# Side-chain changes in a minibinder against ribosomal protein eS6

The starting design is a 63-residue minibinder that lays two helices across strands and loops of the small ribosomal subunit protein eS6 from Natrialba. All structures and outcomes here are computed predictions, and none has been tested by experiment.

Target sequence: MASFTVVVGDPESGSSYQLEAEEQDANRFIGRSIGEEVDGGAVGLDGYTLEITGGSDDAGRPLNGDVQGPNLTEILMEGRQTGYRPQRDGERRRITVRGGEVSNAVAQINASIVERGSTDVDELLSSDE

Starting design: GDDDEDDVELAYRIMMAQIEIFELARKLKAGNSKETLDELNEAIQYYDELIRIRRERRRERAQ

Predicted complex (target, then binder):
């Protein structure tokens, strides 16, 4: 059975929510790729539409939308230390990434609200015990 | 061109942000702290901005 932590960002409020999709609801994500939409009901956000923006597998390898399918690959990246949150100086790095298609290997999905429902997010989630 | 180099840098930043978000989420589950939650929310806001930029560039290329 698939199970995902789904980190949902709300661009309107600037808030984020750590939600879960299990079993049947998790299956709504399987086979979809970064850039594709999923019904928010899969995480308790009835009436909302989410877009898959990224994610990670259970070993922390990030999903990369430029890689087709759900499998691991190595990519060579060169980063530069610029902007808001520098990570490393501009070294070349081999990074193991997972393709952008969600599979049972995925542990965490990053998603963004792209269409809002009629009920406020906080109201939907507060009715959840 | 210039857009290609910007896209490579954007992809790098997105990958690094995804790694950071995953590490912070694991740290939160292991140590459940307000400080870690605040760090995670900041990392997600940064990540979301990068995703908005990528989404805009993809729409332009799809034309």
């Amino acid at each position: 059975m698939a199970s995902f932590t789904v980190v949902v960002g709300d661009p309107e409020s600037g808030s984020s929510y750590q939600l879960e999709a299990e079993e049947q609801d998790a299956n709504r994500f399987i086979g979809r790729s970064i850039g594709e939409e999923v019904d928010g009901g899969a995480v308790g956000l009835d009436g909302y539409t989410l877009e898959i923006t990224g994610g990670s597998d259970d070993a922390g390898r990030p999903l990369n939308g430029d890689v087709q399918g759900p499998n691991l690959t190595e990519i060579l990246m060169e980063g530069r230390q610029t902007g808001y949150r520098p990570q490393r100086d501009g070294e070349r790095r081999r990074i193991t990434v997972r393709g952008g298609e969600v599979s049972n290997a995925v542990a965490q999905i990053n998603a963004s609200i792209v269409e809002r429902g009629s009920t406020d997010v906080d109201e939907l989630l507060s009715s959840d015990e | 061109g210039d857009d290609d180099e910007d896209d490579v840098e954007l992809a790098y930043r997105i990958m690094m942000a995804q790694i950071e978000i995953f590490e912070l989420a694991r740290k939160l589950k292991a140590g459940n702290s307000k400080e870690t939650l605040d760090e995670l929310n900041e990392a997600i806001q940064y990540y979301d901005e990068l995703i908005r930029i990528r989404r805009e560039r993809r729409r332009e290329r799809a034309q």

On the binder's first helix, M15, Q18 and I19 gather around target P62, while F22 lies against target S56, A59 and G60. On the second helix, I44 rests on target V7 and S16, and Y47 hydrogen bonds to target T53 and G54. Each trial alters the working design, meaning the best design so far.

## Trial 1: M16K and L40E

Together, M16K and L40E come out behind the starting design in the prediction. Binder M16 only grazes target I95, as binder L40 does target Q18. With both hydrophobic residues replaced by charged ones, the binder cannot be placed reliably, and neither change can be singled out.

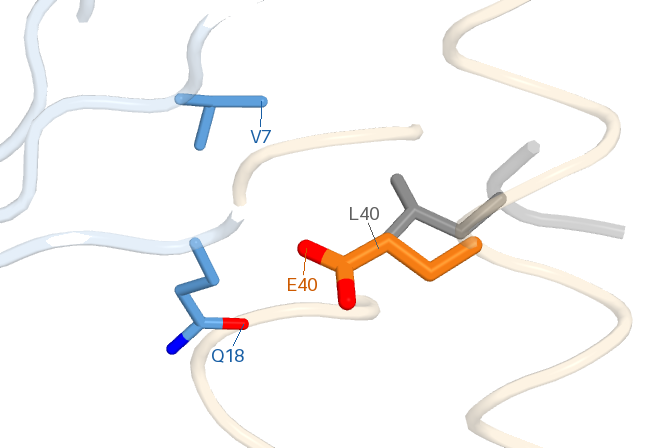
Binder L40E near target V7 and Q18, with the old side chain in gray, the new one in orange and target residues in blue. Each close-up shows one of several predicted models, with close polar atoms joined by dashes; the discussion ignores those that don't recur across predictions.

## Trial 2: Y47R

Predicted affinity is far lower with Y47R. The tyrosine hydrogen bonds to the side chain of target T53 and the backbone of T53 and G54, and leans on target N110. The arginine variant has no dependable modelled placement. A flexible, charged chain may be a poor substitute for a flat ring against these strands.

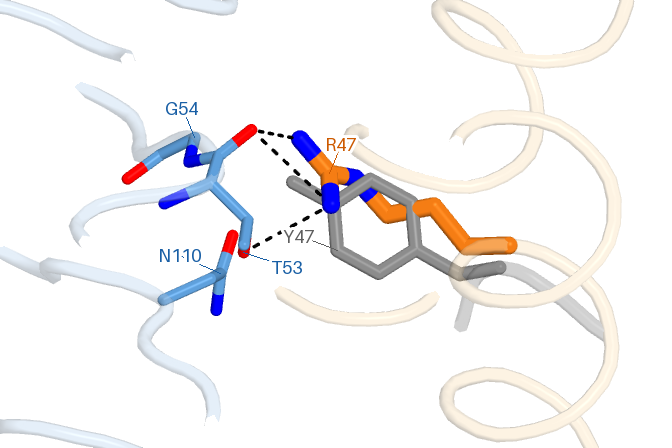
Binder Y47R with target T53, G54 and N110.

## Trial 3: I21E and Y47K

The pair I21E and Y47K is predicted to be severely damaging. Binder I21 originally just brushes target Q108 and N110, and the variant's position on the target is uncertain. The result resembles that of Y47R, which suggests that a long cationic chain at position 47 is again the problem, although I21E may contribute.

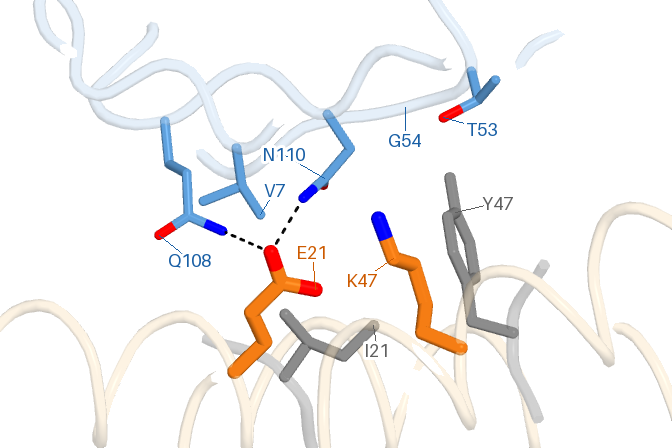
Binder Y47K and I21E with target V7, T53, G54, Q108 and N110.

## Trial 4: Q18S

Q18S lowers predicted affinity. The binder's glutamine hydrogen bonds to the backbone of target G55 and L63 and lies against target P62, whereas serine makes only faint contacts. Serine is also polar, but is probably too short to bridge those backbone groups.

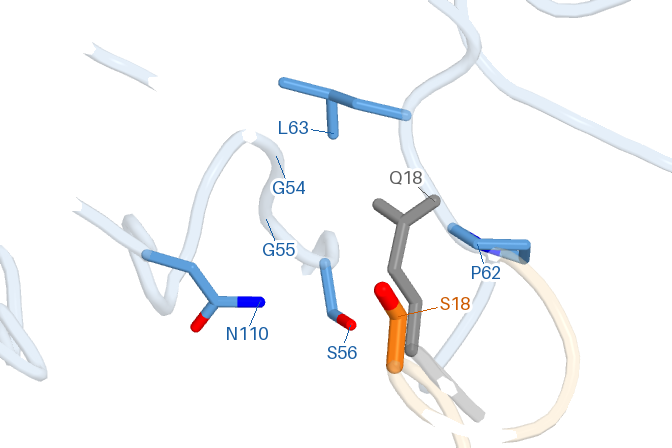
Binder Q18S among target G55, S56, P62, L63 and N110.

## Trial 5: M16A and I19L

With M16A and I19L, the design falls behind in the prediction. Alanine gives up the methionine's light touch on target I95. Leucine loses the isoleucine's packing against target P62 and only skims G60. The different branching may fit the proline ring less well, but the two changes are not tested separately.

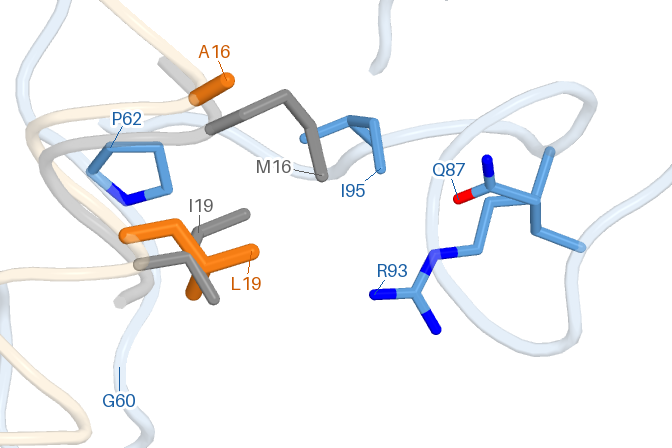
Binder I19L and M16A near target G60, P62 and I95.

## Trial 6: L40Y

L40Y is predicted to be damaging. Tyrosine turns a marginal contact with target Q18 into a hydrogen bond, while binder M15 trades target N64 for I75. These contacts do not clearly explain the loss, and they show that an added hydrogen bond need not improve a design.

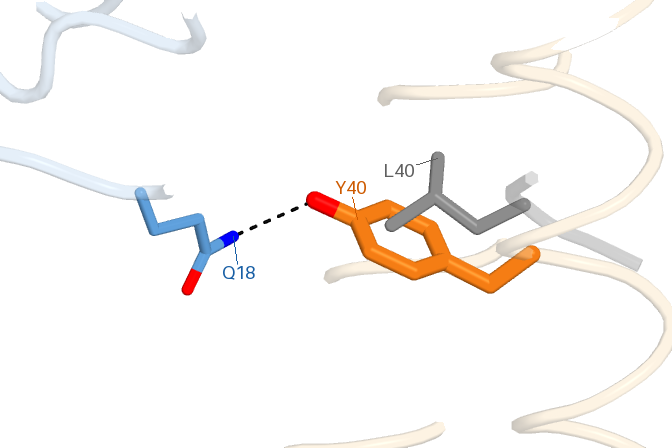
Binder L40Y beside target Q18.

## Trial 7: D48L

D48L comes out ahead in the prediction and enters the working design. Aspartate scarcely reaches target G9, whereas leucine settles against G9 and P11. Glycine and proline offer no countercharge to a carboxylate, so a nonpolar side chain plausibly suits this patch better. Elsewhere, binder E5 gains a salt bridge to target R80 and binder Q45 meets target G14, while binder R54 loses its hydrogen bond to the target T53 backbone.

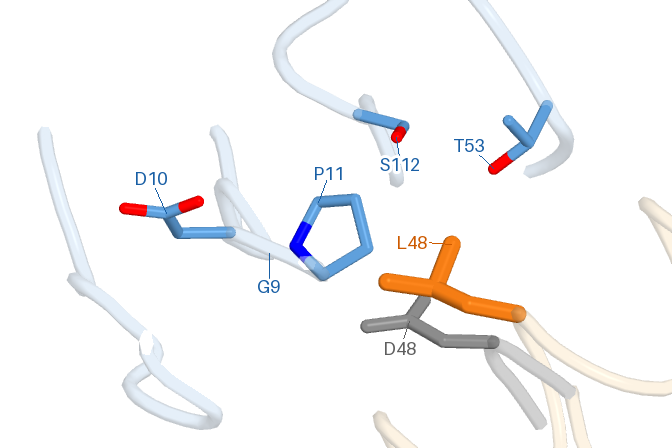
Binder D48L with target G9, D10, P11, T53 and S112.

## Trial 8: F22L

Predicted affinity drops with F22L. In the working design, phenylalanine covers target S56, D58, G60 and Q108, and leucine keeps all of these except D58. A broad aromatic face probably spans this loop better than a smaller, branched side chain.

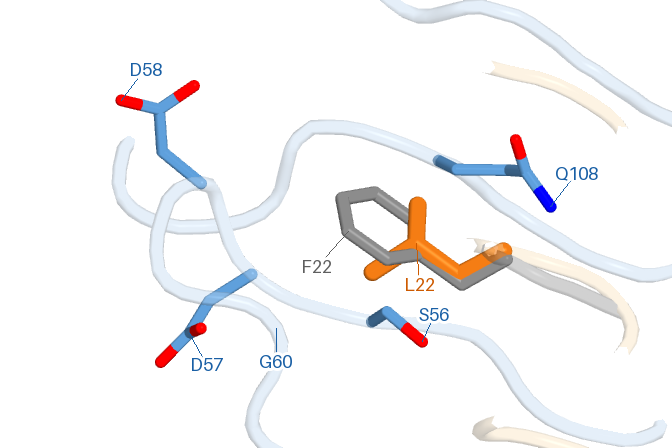
Binder F22L with target S56, D58, G60 and Q108.

## Trial 9: I44V

I44V is predicted to be advantageous and is carried forward with D48L. Valine stays against target S16 but no longer rests on V7, and binder I51 loses its packing against target T53. Meanwhile, target Q18 gains a hydrogen bond with the backbone of binder A25 and a contact with binder K29. Removing one carbon may let the helices seat differently on the strands.

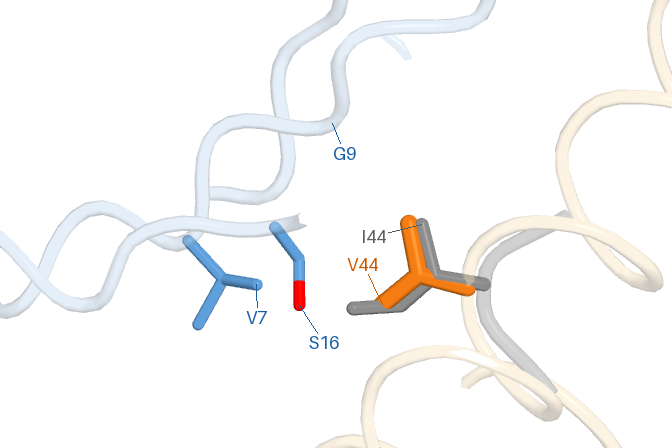
Binder I44V with target V7, G9 and S16.

## Trial 10: G1E

G1E leaves the design behind in the prediction. The binder's terminal glycine lightly touches target R80, and glutamate finds no lasting partner on the target. Binder I51 regains target T53, so the contacts offer no clear reason for the decline.

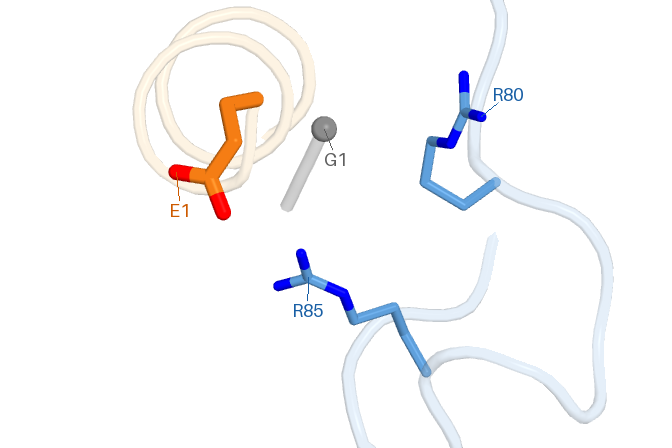
Binder G1E with target R80 and R85.

## Trial 11: A25E

Predicted affinity is about the same with A25E, and the change is not kept. Glutamate lies against target T5 and Q108, but the backbone hydrogen bond to target Q18 disappears. Binder L28 and L40 pick up target Q18, while binder K29 loses its packing against target T5 and Q18. The gains and losses appear to cancel.

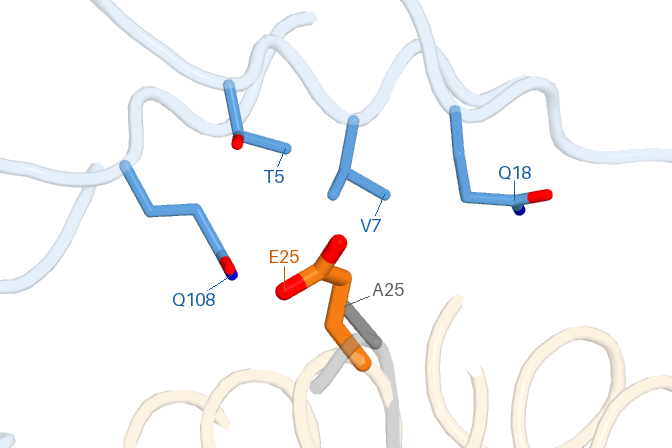
Binder A25E with target T5, V7, Q18 and Q108.

## Trial 12: M15L and L37Q

Combining M15L and L37Q gives higher predicted affinity, and both join the working design. By this stage binder M15 rests only on target P62, whereas leucine also reaches target N64, I95 and V97. Binder L37 has no persistent contact, whereas glutamine hydrogen bonds to the backbone of target S16. Binder N41 and I51 also gain packing, though the A25 backbone bond is lost. Better filling of a largely hydrophobic patch, the new polar contact, or both could account for the gain.

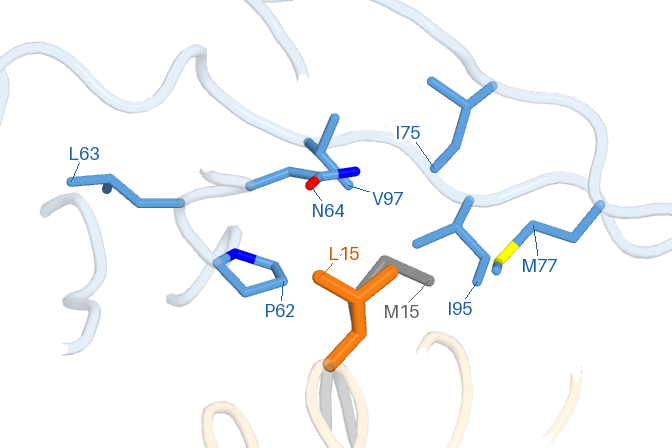
Binder M15L among target P62, N64, M77, I95 and V97.

## Trial 13: D2E and A25V

D2E with A25V comes out level in the prediction, so neither is retained. Binder position 2 makes no stable target contact with either acid. Valine meets target Q108, and binder L28 and L40 meet target Q18, but other contacts lapse, including the hydrogen bond from binder Q37. As with A25E, a larger side chain here seems to redistribute contacts without a net benefit.

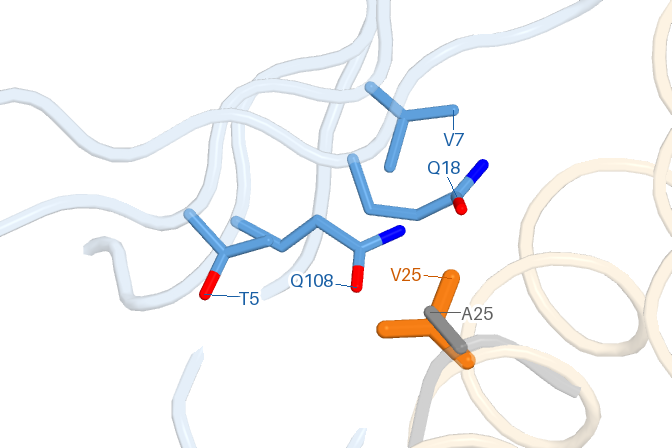
Binder A25V with target T5, V7, Q18 and Q108.

## Trial 14: Y47H

Y47H is predicted to be tolerated, with no clear gain, and the working design keeps tyrosine. Histidine stays against target T53 but lacks the tyrosine's hydrogen bonds and its contact with target N110. Set beside the arginine and lysine variants, this suggests that a largely uncharged ring matters more than those bonds. The comparison is imperfect, because histidine is tested in a later working design.

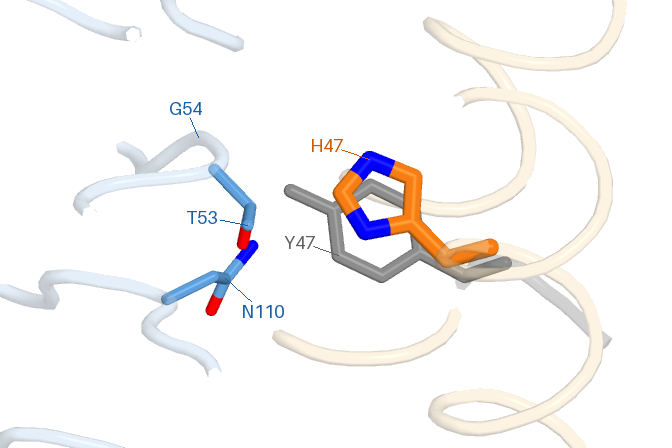
Binder Y47H with target T53, G54 and N110.

## Trial 15: E5K

E5K makes little difference to predicted affinity and is not adopted. The salt bridge to target R80 is lost, and lysine forms no regular contact in its place. That ion pair probably contributes little, as is common for charges exposed to water.

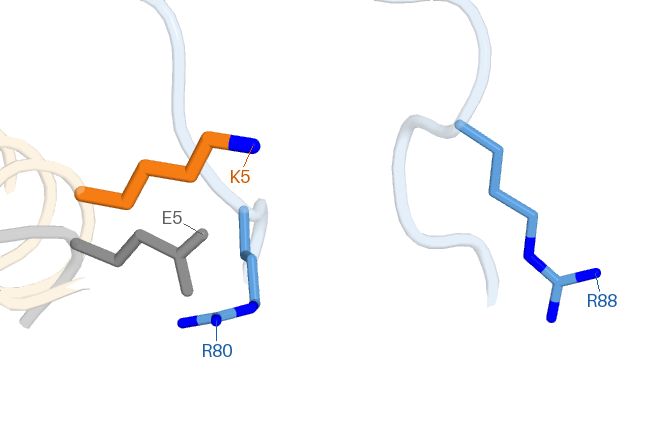
Binder E5K with target R80 and R88.

## Trial 16: V8A

The prediction is essentially unchanged by V8A, and valine stays. Valine only grazes target M77, E78 and G79, and alanine keeps a faint contact with M77. There is apparently little packing to lose at this position.

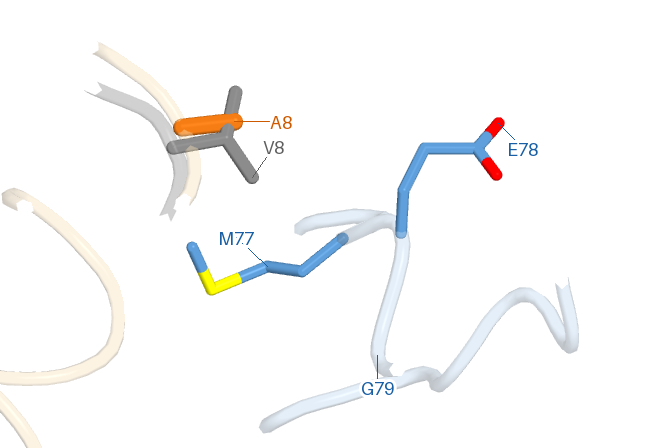
Binder V8A near target M77, E78 and G79.

## Trial 17: L48I

L48I comes out even with the working design in the prediction and is not carried forward. Leucine now sits against target G9 and S112, and isoleucine keeps both and adds target P11. The similar result for the two isomers suggests that nonpolar character counts for more here than exact shape.

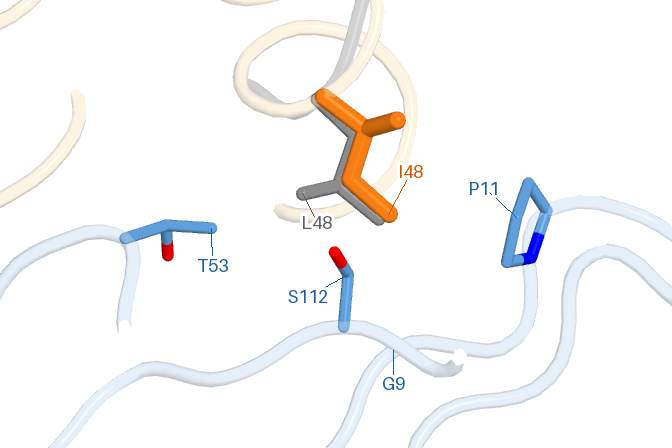
Binder L48I with target G9, P11, T53 and S112.

## Trial 18: F22Y

F22Y is predicted to be neutral, and phenylalanine remains. Tyrosine keeps the ring against target S56, G60 and Q108 and hydrogen bonds to the backbone of target D58. Binder Y12 gains a hydrogen bond to target R93, while binder L15 loses target I95. Taken with F22L, this points to the aromatic ring as the useful feature, with little added by the hydroxyl.

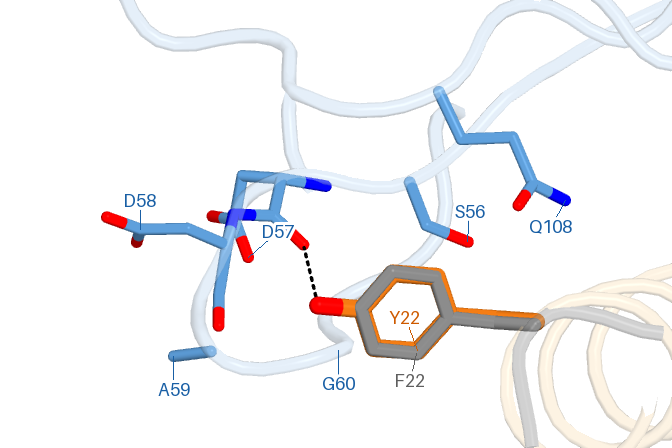
Binder F22Y with target S56, D58, G60 and Q108.

## The design with M15L, L37Q, I44V and D48L

The best design overall is the one from trial 12. It comes out far ahead of the starting design in the prediction, and its interface is modelled with confidence.

Final design: GDDDEDDVELAYRILMAQIEIFELARKLKAGNSKETQDELNEAVQYYLELIRIRRERRRERAQ

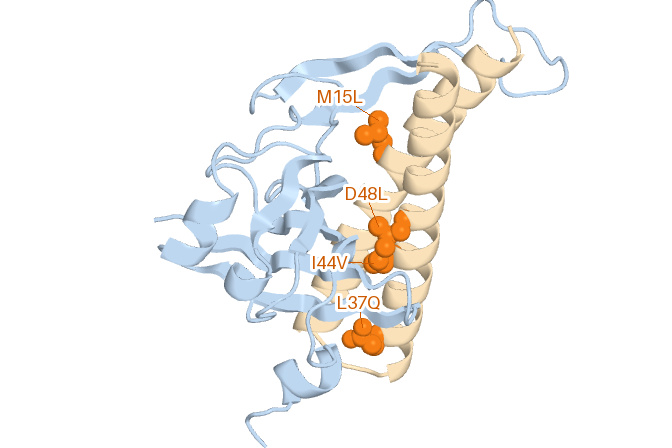
The whole final complex, with the target in pale blue, the binder in pale orange and the side chains changed by M15L, L37Q, I44V and D48L as orange spheres.

## What this target wants from a binder

On the binder's first helix, the predictions favor a glutamine at position 18 that reaches the backbone of target G55 and L63, and an aromatic ring at 22 over the target stretch from S56 to G60. Hydrophobic L15 and I19 complete the packing around target P62, although neither position is tested alone.

On the second helix, they favor a ring at 47 against target T53, either tyrosine or histidine. They also favor leucine or isoleucine at 48 beside target G9, and the smaller valine over isoleucine at 44 beside target S16. Glutamine at 37 adds a bond to the target backbone, but its predicted benefit is seen only together with L15.

The predictions argue against a long cationic chain at binder position 47, aspartate at 48, serine at 18 and leucine at 22. G1E and L40Y are also disfavored, as are the pairs M16K with L40E and M16A with I19L. Binder positions 2, 5, 8 and 25 tolerate the changes tried without a predicted gain. Overall, the predictions favor side chains whose size and polarity match the local surface, and an extra hydrogen bond or salt bridge is not by itself a reliable sign of improvement.